Biochemist: The starting design is a 91-residue minibinder against a CdiI immunity protein domain-containing protein from Bacillaceae.

The target sequence: MARVEERFKTLRYFVDGYYNQSIDDDEFDDRVRDFRDYEPECLVNALRRELADLRTVIAQADRETFKKVEVFLHDNRLRYIEFEDGEAFIERVLCILDETSS

The starting binder: SEEEEEELSEEELDALMDYQGQVFRELYQMRMELKEARSEEAVRNTKIKLRLLMEVVDKAGPPPRFYKQLEYAKRKVEREMEEVSEELEEQ

Modelled complex:
């Protein structure tokens, strides 16, 4: 069984460099586009896989694992993701990653 | 050109991601400390921390793509310091 730190290392990198660096939804969307457009494709694909993994955790109602992931991602109180908001967060990121890039 | 981002091994990319992620996290933490402590001391301390962190990063020589994202995160800290300073002058 892979540890949270191994399973979600790219997600943590994304949160640190992009999600936490935005203030509102429009800025966040632009930050996701920057990740998609400027990071290596292997990292973009890893983020997709890790988000799909997290979606499964949510679908299984595995709140314990979700909490471990949230703790691993960051301990910042301003950007905490509630379990009930996790699916919307994932869908927003994946939707942008799937846009036609310019 | 050598700036087209050399192909890194999976291990090299993981190590780079860990390093760059830590730099981003430190910049984020500086900004959060400022949001909580709206004081001249916090601004002064953040200026010192930011300068020291950038010296370390510049010595390491990050890839061009990281530098753009680094500048974005750095500017967020700088803007917060400016906002705190402006608030203190308005008091």
């Amino acid at each position: 069984m892979a540890r949270v730190e191994e399973r979600f290392k790219t997600l943590r990198y994304f949160v640190d460099g992009y999600y936490n660096q935005s203030i509102d939804d429009d800025e966040f969307d632009d930050r996701v586009r920057d990740f998609r457009d400027y990071e290596p494709e292997c990292l973009v694909n890893a983020l997709r896989r890790e988000l799909a993994d997290l979606r499964t955790v949510i679908a299984q109602a595995d709140r314990e694992t979700f909490k471990k992931v949230e703790v691993f991602l960051h301990d910042n109180r301003l950007r905490y993701i509630e379990f009930e908001d996790g699916e919307a967060f994932i869908e927003r990121v994946l939707c942008i990653l799937d846009e036609t890039s310019s | 050109s050598e700036e087209e981002e050399e192909e890194l091994s999976e291990e090299e990319l993981d190590a780079l991601m860990d390093y760059q992620g830590q730099v981003f996290r430190e910049l984020y933490q500086m900004r959060m400390e400022l949001k909580e402590a709206r004081s001249e001391e916090a601004v002064r301390n953040t200026k010192i921390k930011l300068r020291l962190l950038m010296e370390v990063v510049d010595k390491a020589g990050p890839p061009p793509r990281f530098y753009k994202q680094l500048e974005y995160a750095k500017r967020k800290v700088e803007r917060e310091m400016e906002e705190v300073s402006e608030e203190l002058e308005e008091q």

How does it sit?

Structural biologist: Every structure and binding effect here is computed rather than measured. On the binder's first helix, M17 lies against target K9, T10, Y13 and L43, and F24 covers target Y13, D16 and G17. Binder D14 and R25 form salt bridges with target K9 and D16, respectively. The binder's third helix meets target Y18, Q21, E27, R31 and the stretch from Y38 to P40.

Biochemist: What happens to binding when the binder carries K68->I and Q69->L?

Structural biologist: Predicted binding deteriorates sharply. Binder K68 rests on target Y38, while Q69 touches target Y18 and hydrogen bonds to R31. Losing those polar groups may matter, but the variant has no reliable placement to inspect. The start remains the incumbent, our best design so far.

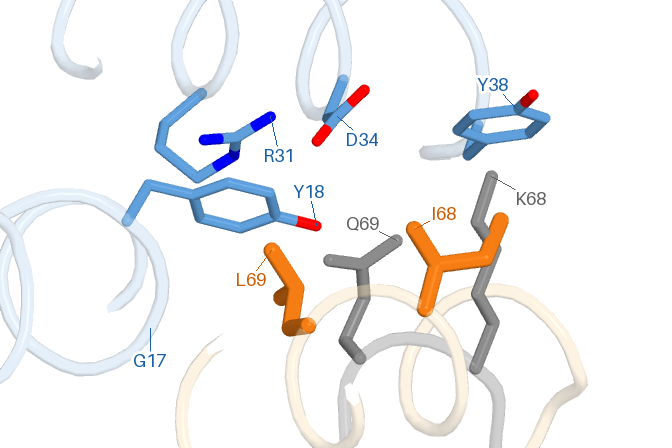
Binder Q69->L and K68->I near target Y18, R31 and Y38, with old side chains gray, new ones orange and target residues blue. Only one of the repeated predictions is pictured each time, with dashes for its possible hydrogen bonds; the text follows the consensus of the predictions, so the two can differ.

Biochemist: Explain what M17->L with F24->K does to binding.

Structural biologist: The pair severely impairs predicted binding, leaving no trustworthy pose. Both original side chains lie against target Y13. Burying a charged lysine there could be costly, although its effect can't be separated from leucine's.

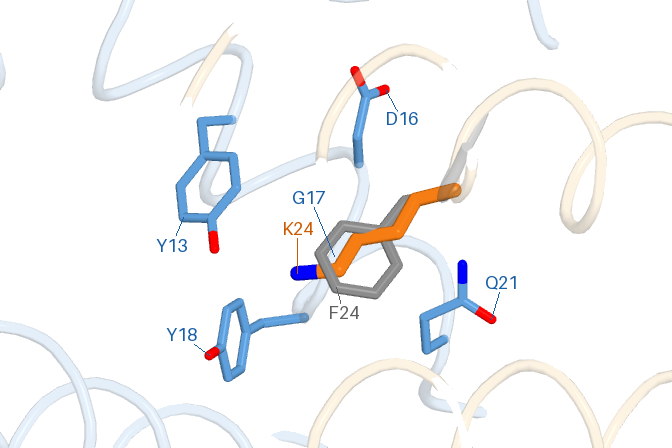
Binder F24->K, overlaid on the earlier design's pose, near target Y13, D16 and G17.

Biochemist: Does Q69->W with A73->S improve binding?

Structural biologist: No, predicted binding is far worse, and the binder's position becomes uncertain. Tryptophan might crowd glutamine's site by target Y18 and R31, while serine adds a hydroxyl where alanine meets target Q21. Either could be responsible.

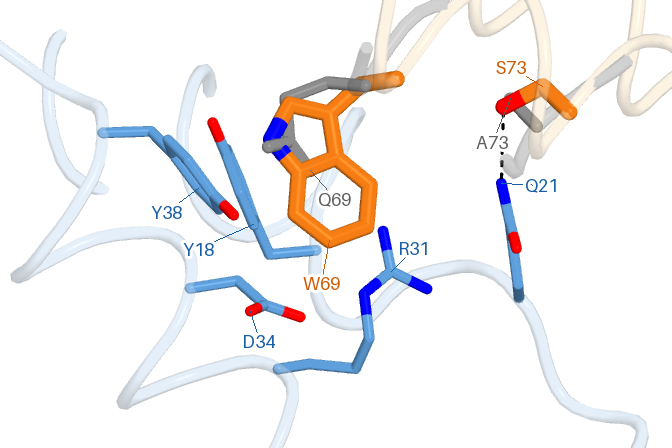
Binder Q69->W and A73->S near target Y18, Q21 and R31.

Biochemist: Would a variant with R25->K and A73->S lose its grip?

Structural biologist: Yes, its modelled grip loosens greatly. Binder R25 pairs with target D16 and hydrogen bonds to the backbone of target L73. Lysine keeps the charge, but without a dependable pose I can't tell whether it or the serine causes the trouble.

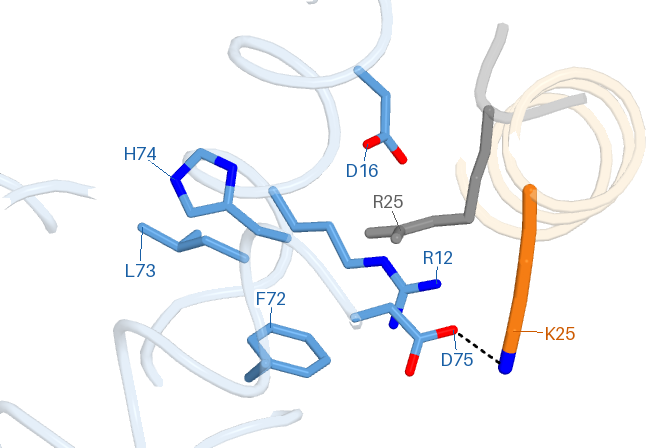
Binder R25->K near target R12, D16 and L73.

Biochemist: What does G21->S do to the strength of the complex?

Structural biologist: Nothing notable is predicted. Glycine only grazes target Y13 and D16, whereas serine rests against D16 and hydrogen bonds to it. Binder R65 loses its bond to the backbone of target Y38, perhaps offsetting that gain. The incumbent stays.

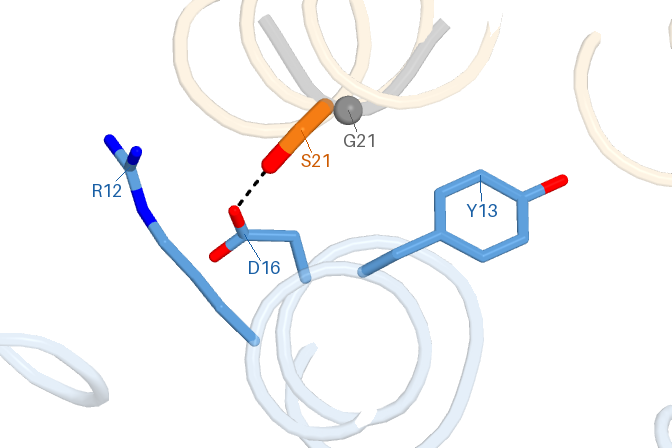
Binder G21->S near target R12, Y13 and D16.

Biochemist: What happens when the binder carries R31->Y?

Structural biologist: Predicted binding improves. This first-helix position trades arginine's hydrogen bond to the backbone of target N20 for tyrosine's contact with target S22. A broad ring may suit that loop better than a flexible, charged chain. This variant becomes the incumbent.

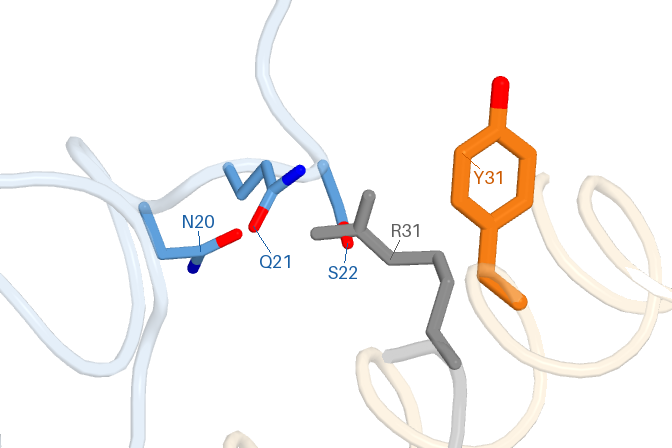
Binder R31->Y near target N20, Q21 and S22.

Biochemist: Explain what M17->N does to binding.

Structural biologist: It greatly impairs computed binding, and no convincing pose emerges. Methionine spans target K9, T10, Y13 and L43. Asparagine is shorter and polar, so this lone substitution suggests that the patch needs a hydrophobic partner.

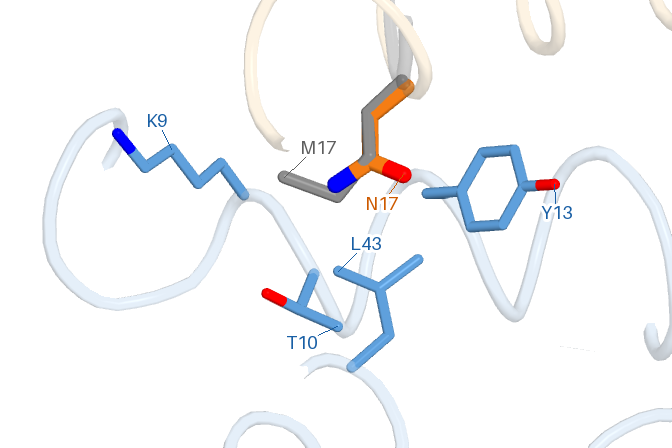
Binder M17->N, overlaid on the earlier design's pose, near target K9, T10, Y13 and L43.

Biochemist: Does S1->K with Q69->D improve binding?

Structural biologist: No, predicted binding worsens. The binder's previously unengaged first residue now reaches target D37 and the backbone of R36. However, position 69 exchanges target Y18 and R31 for Y38 and puts a negative charge near target E39. That repulsion may outweigh the additions.

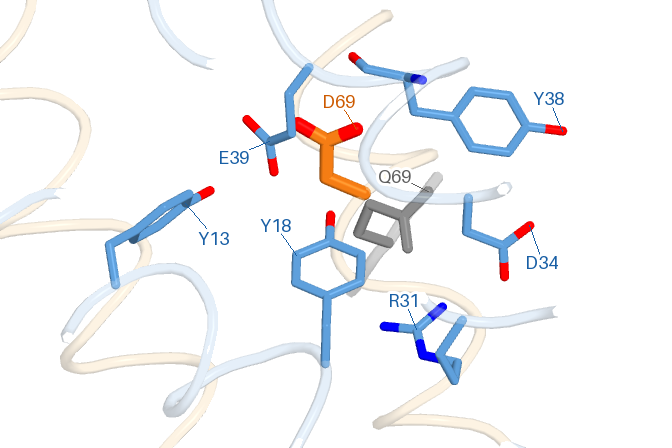
Binder Q69->D near target Y18, R31, Y38 and E39.

Biochemist: Would a variant with Y28->N and K68->H lose its grip?

Structural biologist: No, its grip is expected to tighten. Tyrosine spreads over target G17, N20, S22 and I23, whereas the smaller asparagine keeps N20 and hydrogen bonds to target Q21. Histidine preserves lysine's contact with target Y38. Binder Y31 and K76 also gain contact with target Q21 and S22, respectively, suggesting a better fit around that loop. Both substitutions enter the incumbent, with neither earning sole credit.

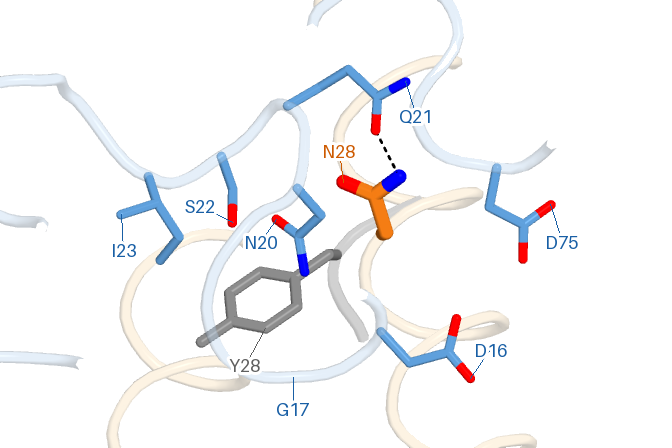
Binder Y28->N near target N20, Q21, S22 and I23.

Biochemist: What happens to binding with F24->V and H68->Q?

Structural biologist: It deteriorates badly in the prediction. The incumbent's phenylalanine covers target Y13, D16, G17 and Y18, but valine scarcely reaches D16 and G17. Binder Q20 and Y31 also lose some packing. Since glutamine still meets target Y38, the missing phenyl ring is the likelier cause.

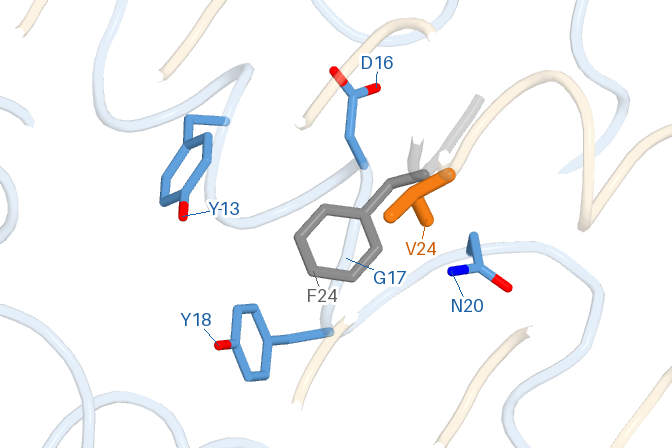
Binder F24->V near target Y13, D16, G17 and Y18.

Biochemist: Explain what F24->W with R25->Q does.

Structural biologist: It impairs predicted binding. Tryptophan touches the same target residues as phenylalanine, but glutamine gives up the salt bridge to target D16. Contacts with target T10, Q21 and C42 are also lost elsewhere. The missing charge, the bulkier ring or both could explain it.

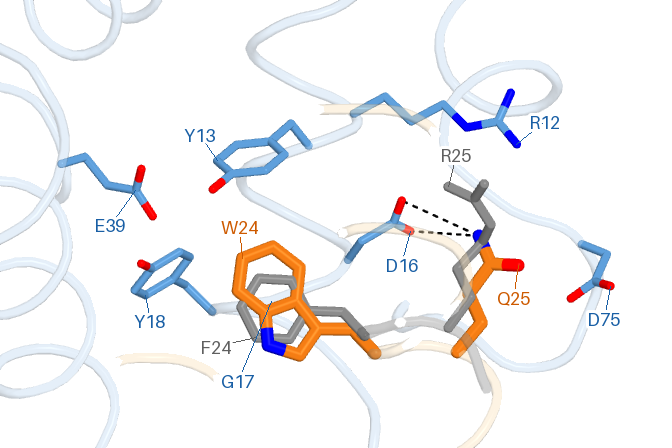
Binder F24->W and R25->Q near target Y13, D16, G17 and Y18.

Biochemist: Does N28->R with K76->L improve binding?

Structural biologist: No, computed binding is much worse. Arginine reaches target L78 and the N20 backbone but drops the hydrogen bond to target Q21. Leucine meets target Q21 and I23, sacrificing lysine's salt bridge to E27 and bond to the S22 backbone. Binder Y31 also loses its loop contacts, so the new packing seems a poor exchange.

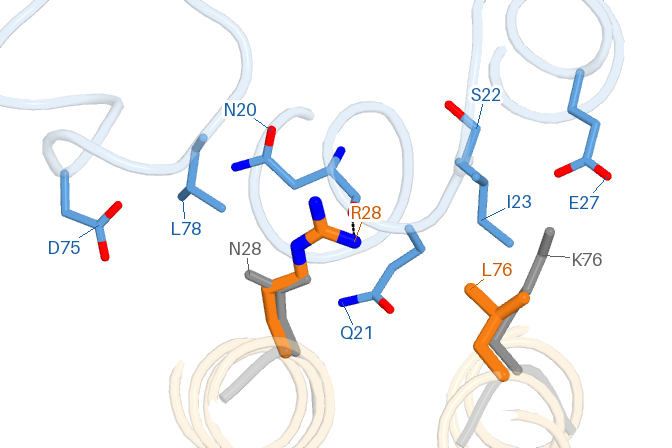
Binder N28->R and K76->L near target N20, Q21, S22, E27 and L78.

Biochemist: Would a variant with Q20->L and Y72->N lose its grip?

Structural biologist: No, its predicted grip tightens, and both substitutions join the incumbent. The local contacts don't explain why: glutamine's hydrogen bond to target Y13 and tyrosine's to target E27 disappear, and both replacements only brush the target. Elsewhere, binder F66 gains target E39 and P40, and binder H68 gains target D34, so the third helix may settle more favorably.

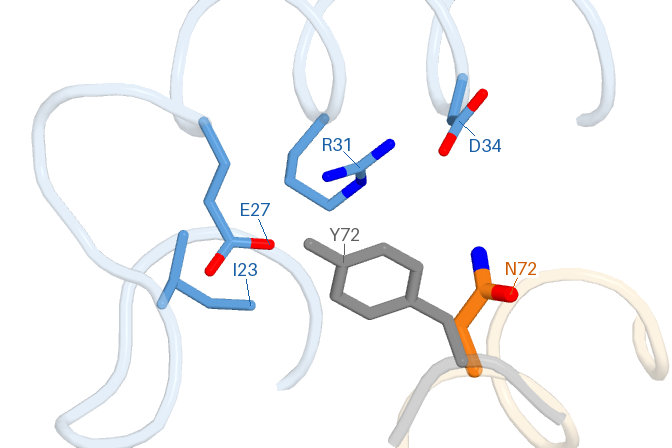
Binder Y72->N near target I23, E27, R31 and D34.

Biochemist: What does G21->D with R25->Q do to the strength of the complex?

Structural biologist: It weakens the modelled complex. Aspartate gains a salt bridge to target R12 but sits near the like charge of target D16. Glutamine hydrogen bonds to that same D16, yet forfeits arginine's salt bridges to target D16 and D75. These acidic residues appear to prefer a positive partner.

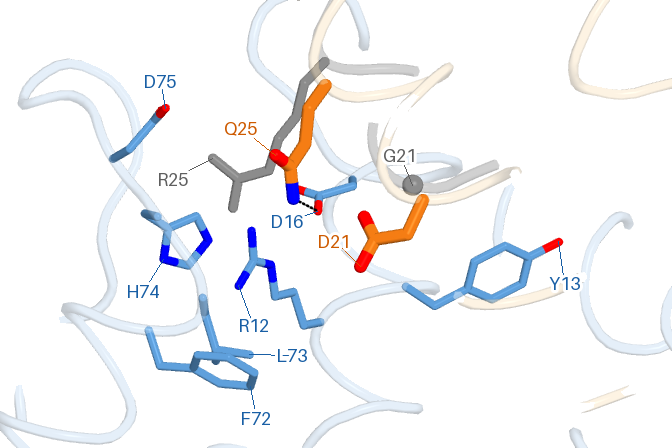
Binder R25->Q and G21->D near target R12, D16 and D75.

Biochemist: What happens when the binder carries M17->F and L20->E?

Structural biologist: Predicted binding falls steeply. Phenylalanine keeps methionine's partners. Glutamate hydrogen bonds to target Y13, which leucine hardly reaches, but lies close to target E39, and binder F66 loses target E39 and P40. Charge repulsion is plausible, though the ring's bulk may contribute.

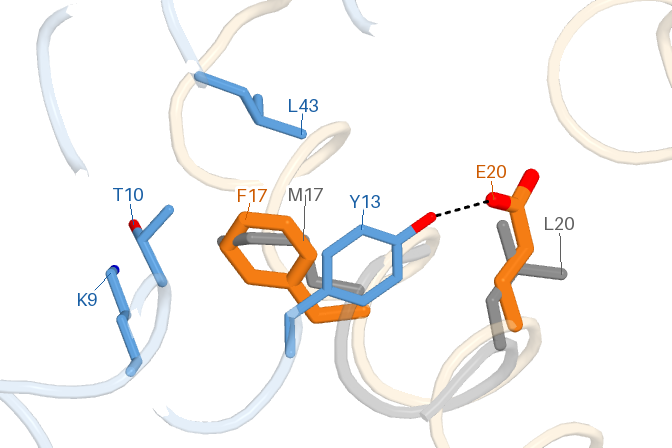
Binder M17->F and L20->E near target K9, T10, Y13 and L43.

Biochemist: Explain what M17->I with R25->K does to binding.

Structural biologist: It leaves predicted binding about unchanged, so the incumbent stays. Isoleucine holds target Y13 and L43 while losing K9 and T10. Lysine keeps the salt bridge to target D16, loses the one to D75 and touches N76. Preserving hydrophobicity and charge seems sufficient here. That casts suspicion on A73->S in the earlier pairing with lysine, although the surrounding design differs.

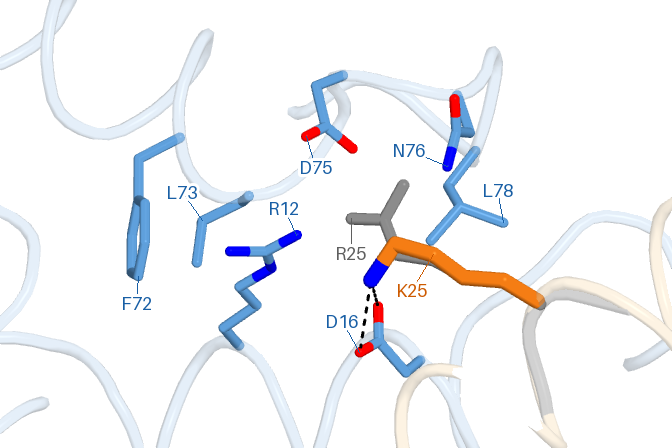
Binder R25->K near target D16, D75 and N76.

Biochemist: Does H68->W improve binding?

Structural biologist: No, it makes predicted binding worse. Both rings lie against target D34 and Y38, so the contacts offer no explanation. Tryptophan's extra bulk brings no new partner.

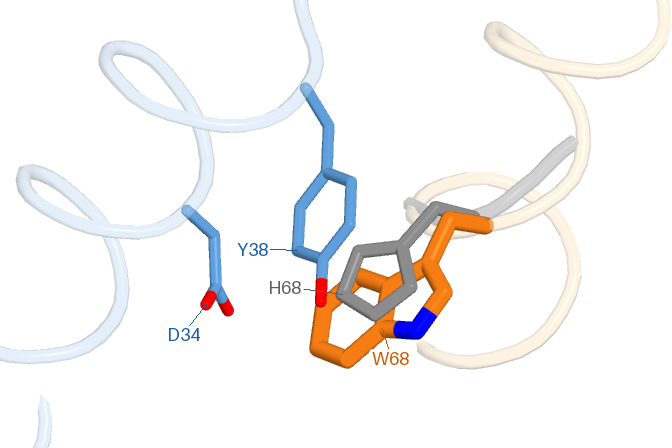
Binder H68->W near target D34 and Y38.

Biochemist: Would the Q69->Y variant lose its grip?

Structural biologist: Yes, its computed grip loosens greatly. In the incumbent, glutamine touches target Y18 and hydrogen bonds to the backbone of target G17. Tyrosine keeps Y18 and adds target Y38, but that bond vanishes, and binder H68 loses target D34. A slender amide apparently fits better than a ring.

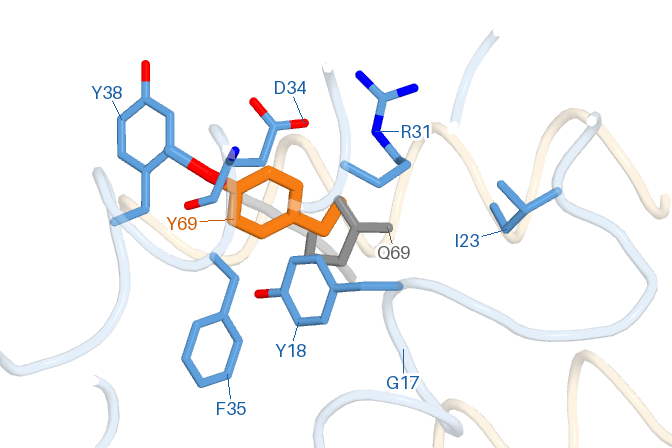
Binder Q69->Y near target G17, Y18, D34 and Y38.

Biochemist: What does R25->M with N72->D do to the strength of the complex?

Structural biologist: It is predicted to weaken it severely. Neither replacement keeps a steady contact, and binder L13 loses target L43. Asparagine only skims target R31 and D34, so losing arginine's salt bridges to target D16 and D75 is the more evident cost, though it isn't isolated.

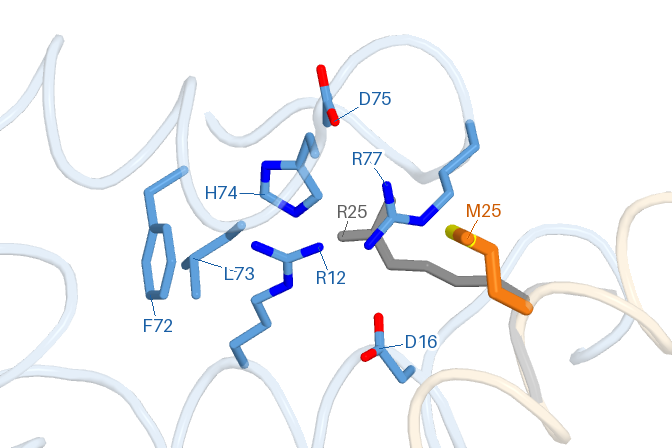
Binder R25->M near target R12, D16 and D75.

Biochemist: Which design is best overall?

Structural biologist: The incumbent carrying Q20->L, Y28->N, R31->Y, K68->H and Y72->N. Its predicted binding is far better than the starting design's, and its interface is modelled with confidence.

Its sequence: SEEEEEELSEEELDALMDYLGQVFRELNQMYMELKEARSEEAVRNTKIKLRLLMEVVDKAGPPPRFYHQLENAKRKVEREMEEVSEELEEQ

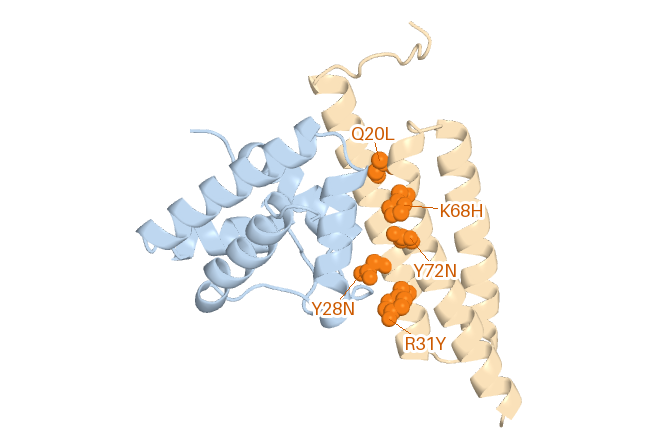
The final complex, with the target pale blue, the binder pale orange and side chains that differ from the start as orange spheres.

Biochemist: What does this target want from a binder?

Structural biologist: On the first helix, the predictions favor a hydrophobic side chain such as methionine at 17, against target Y13 and L43, and phenylalanine at 24 over target Y13, D16 and G17. They favor a positive charge at 25 facing target D16, with arginine also reaching target D75. Binder N28 and Y31 suit the target loop from N20 to S22.

On the third helix, they favor histidine at 68 against target D34 and Y38, glutamine at 69 by target G17 and Y18, and lysine at 76 paired with target E27. Leucine at 20 and asparagine at 72 are favored together despite little direct contact.

The predictions argue against a short polar residue at binder position 17, valine or lysine at 24, a neutral residue at 25, acids near target D16 or E39, tryptophan at 68 and large rings at 69. Many of these preferences rest on paired substitutions, so the firmest lessons come from single ones: choose tyrosine at binder position 31, and keep M17, H68 and Q69.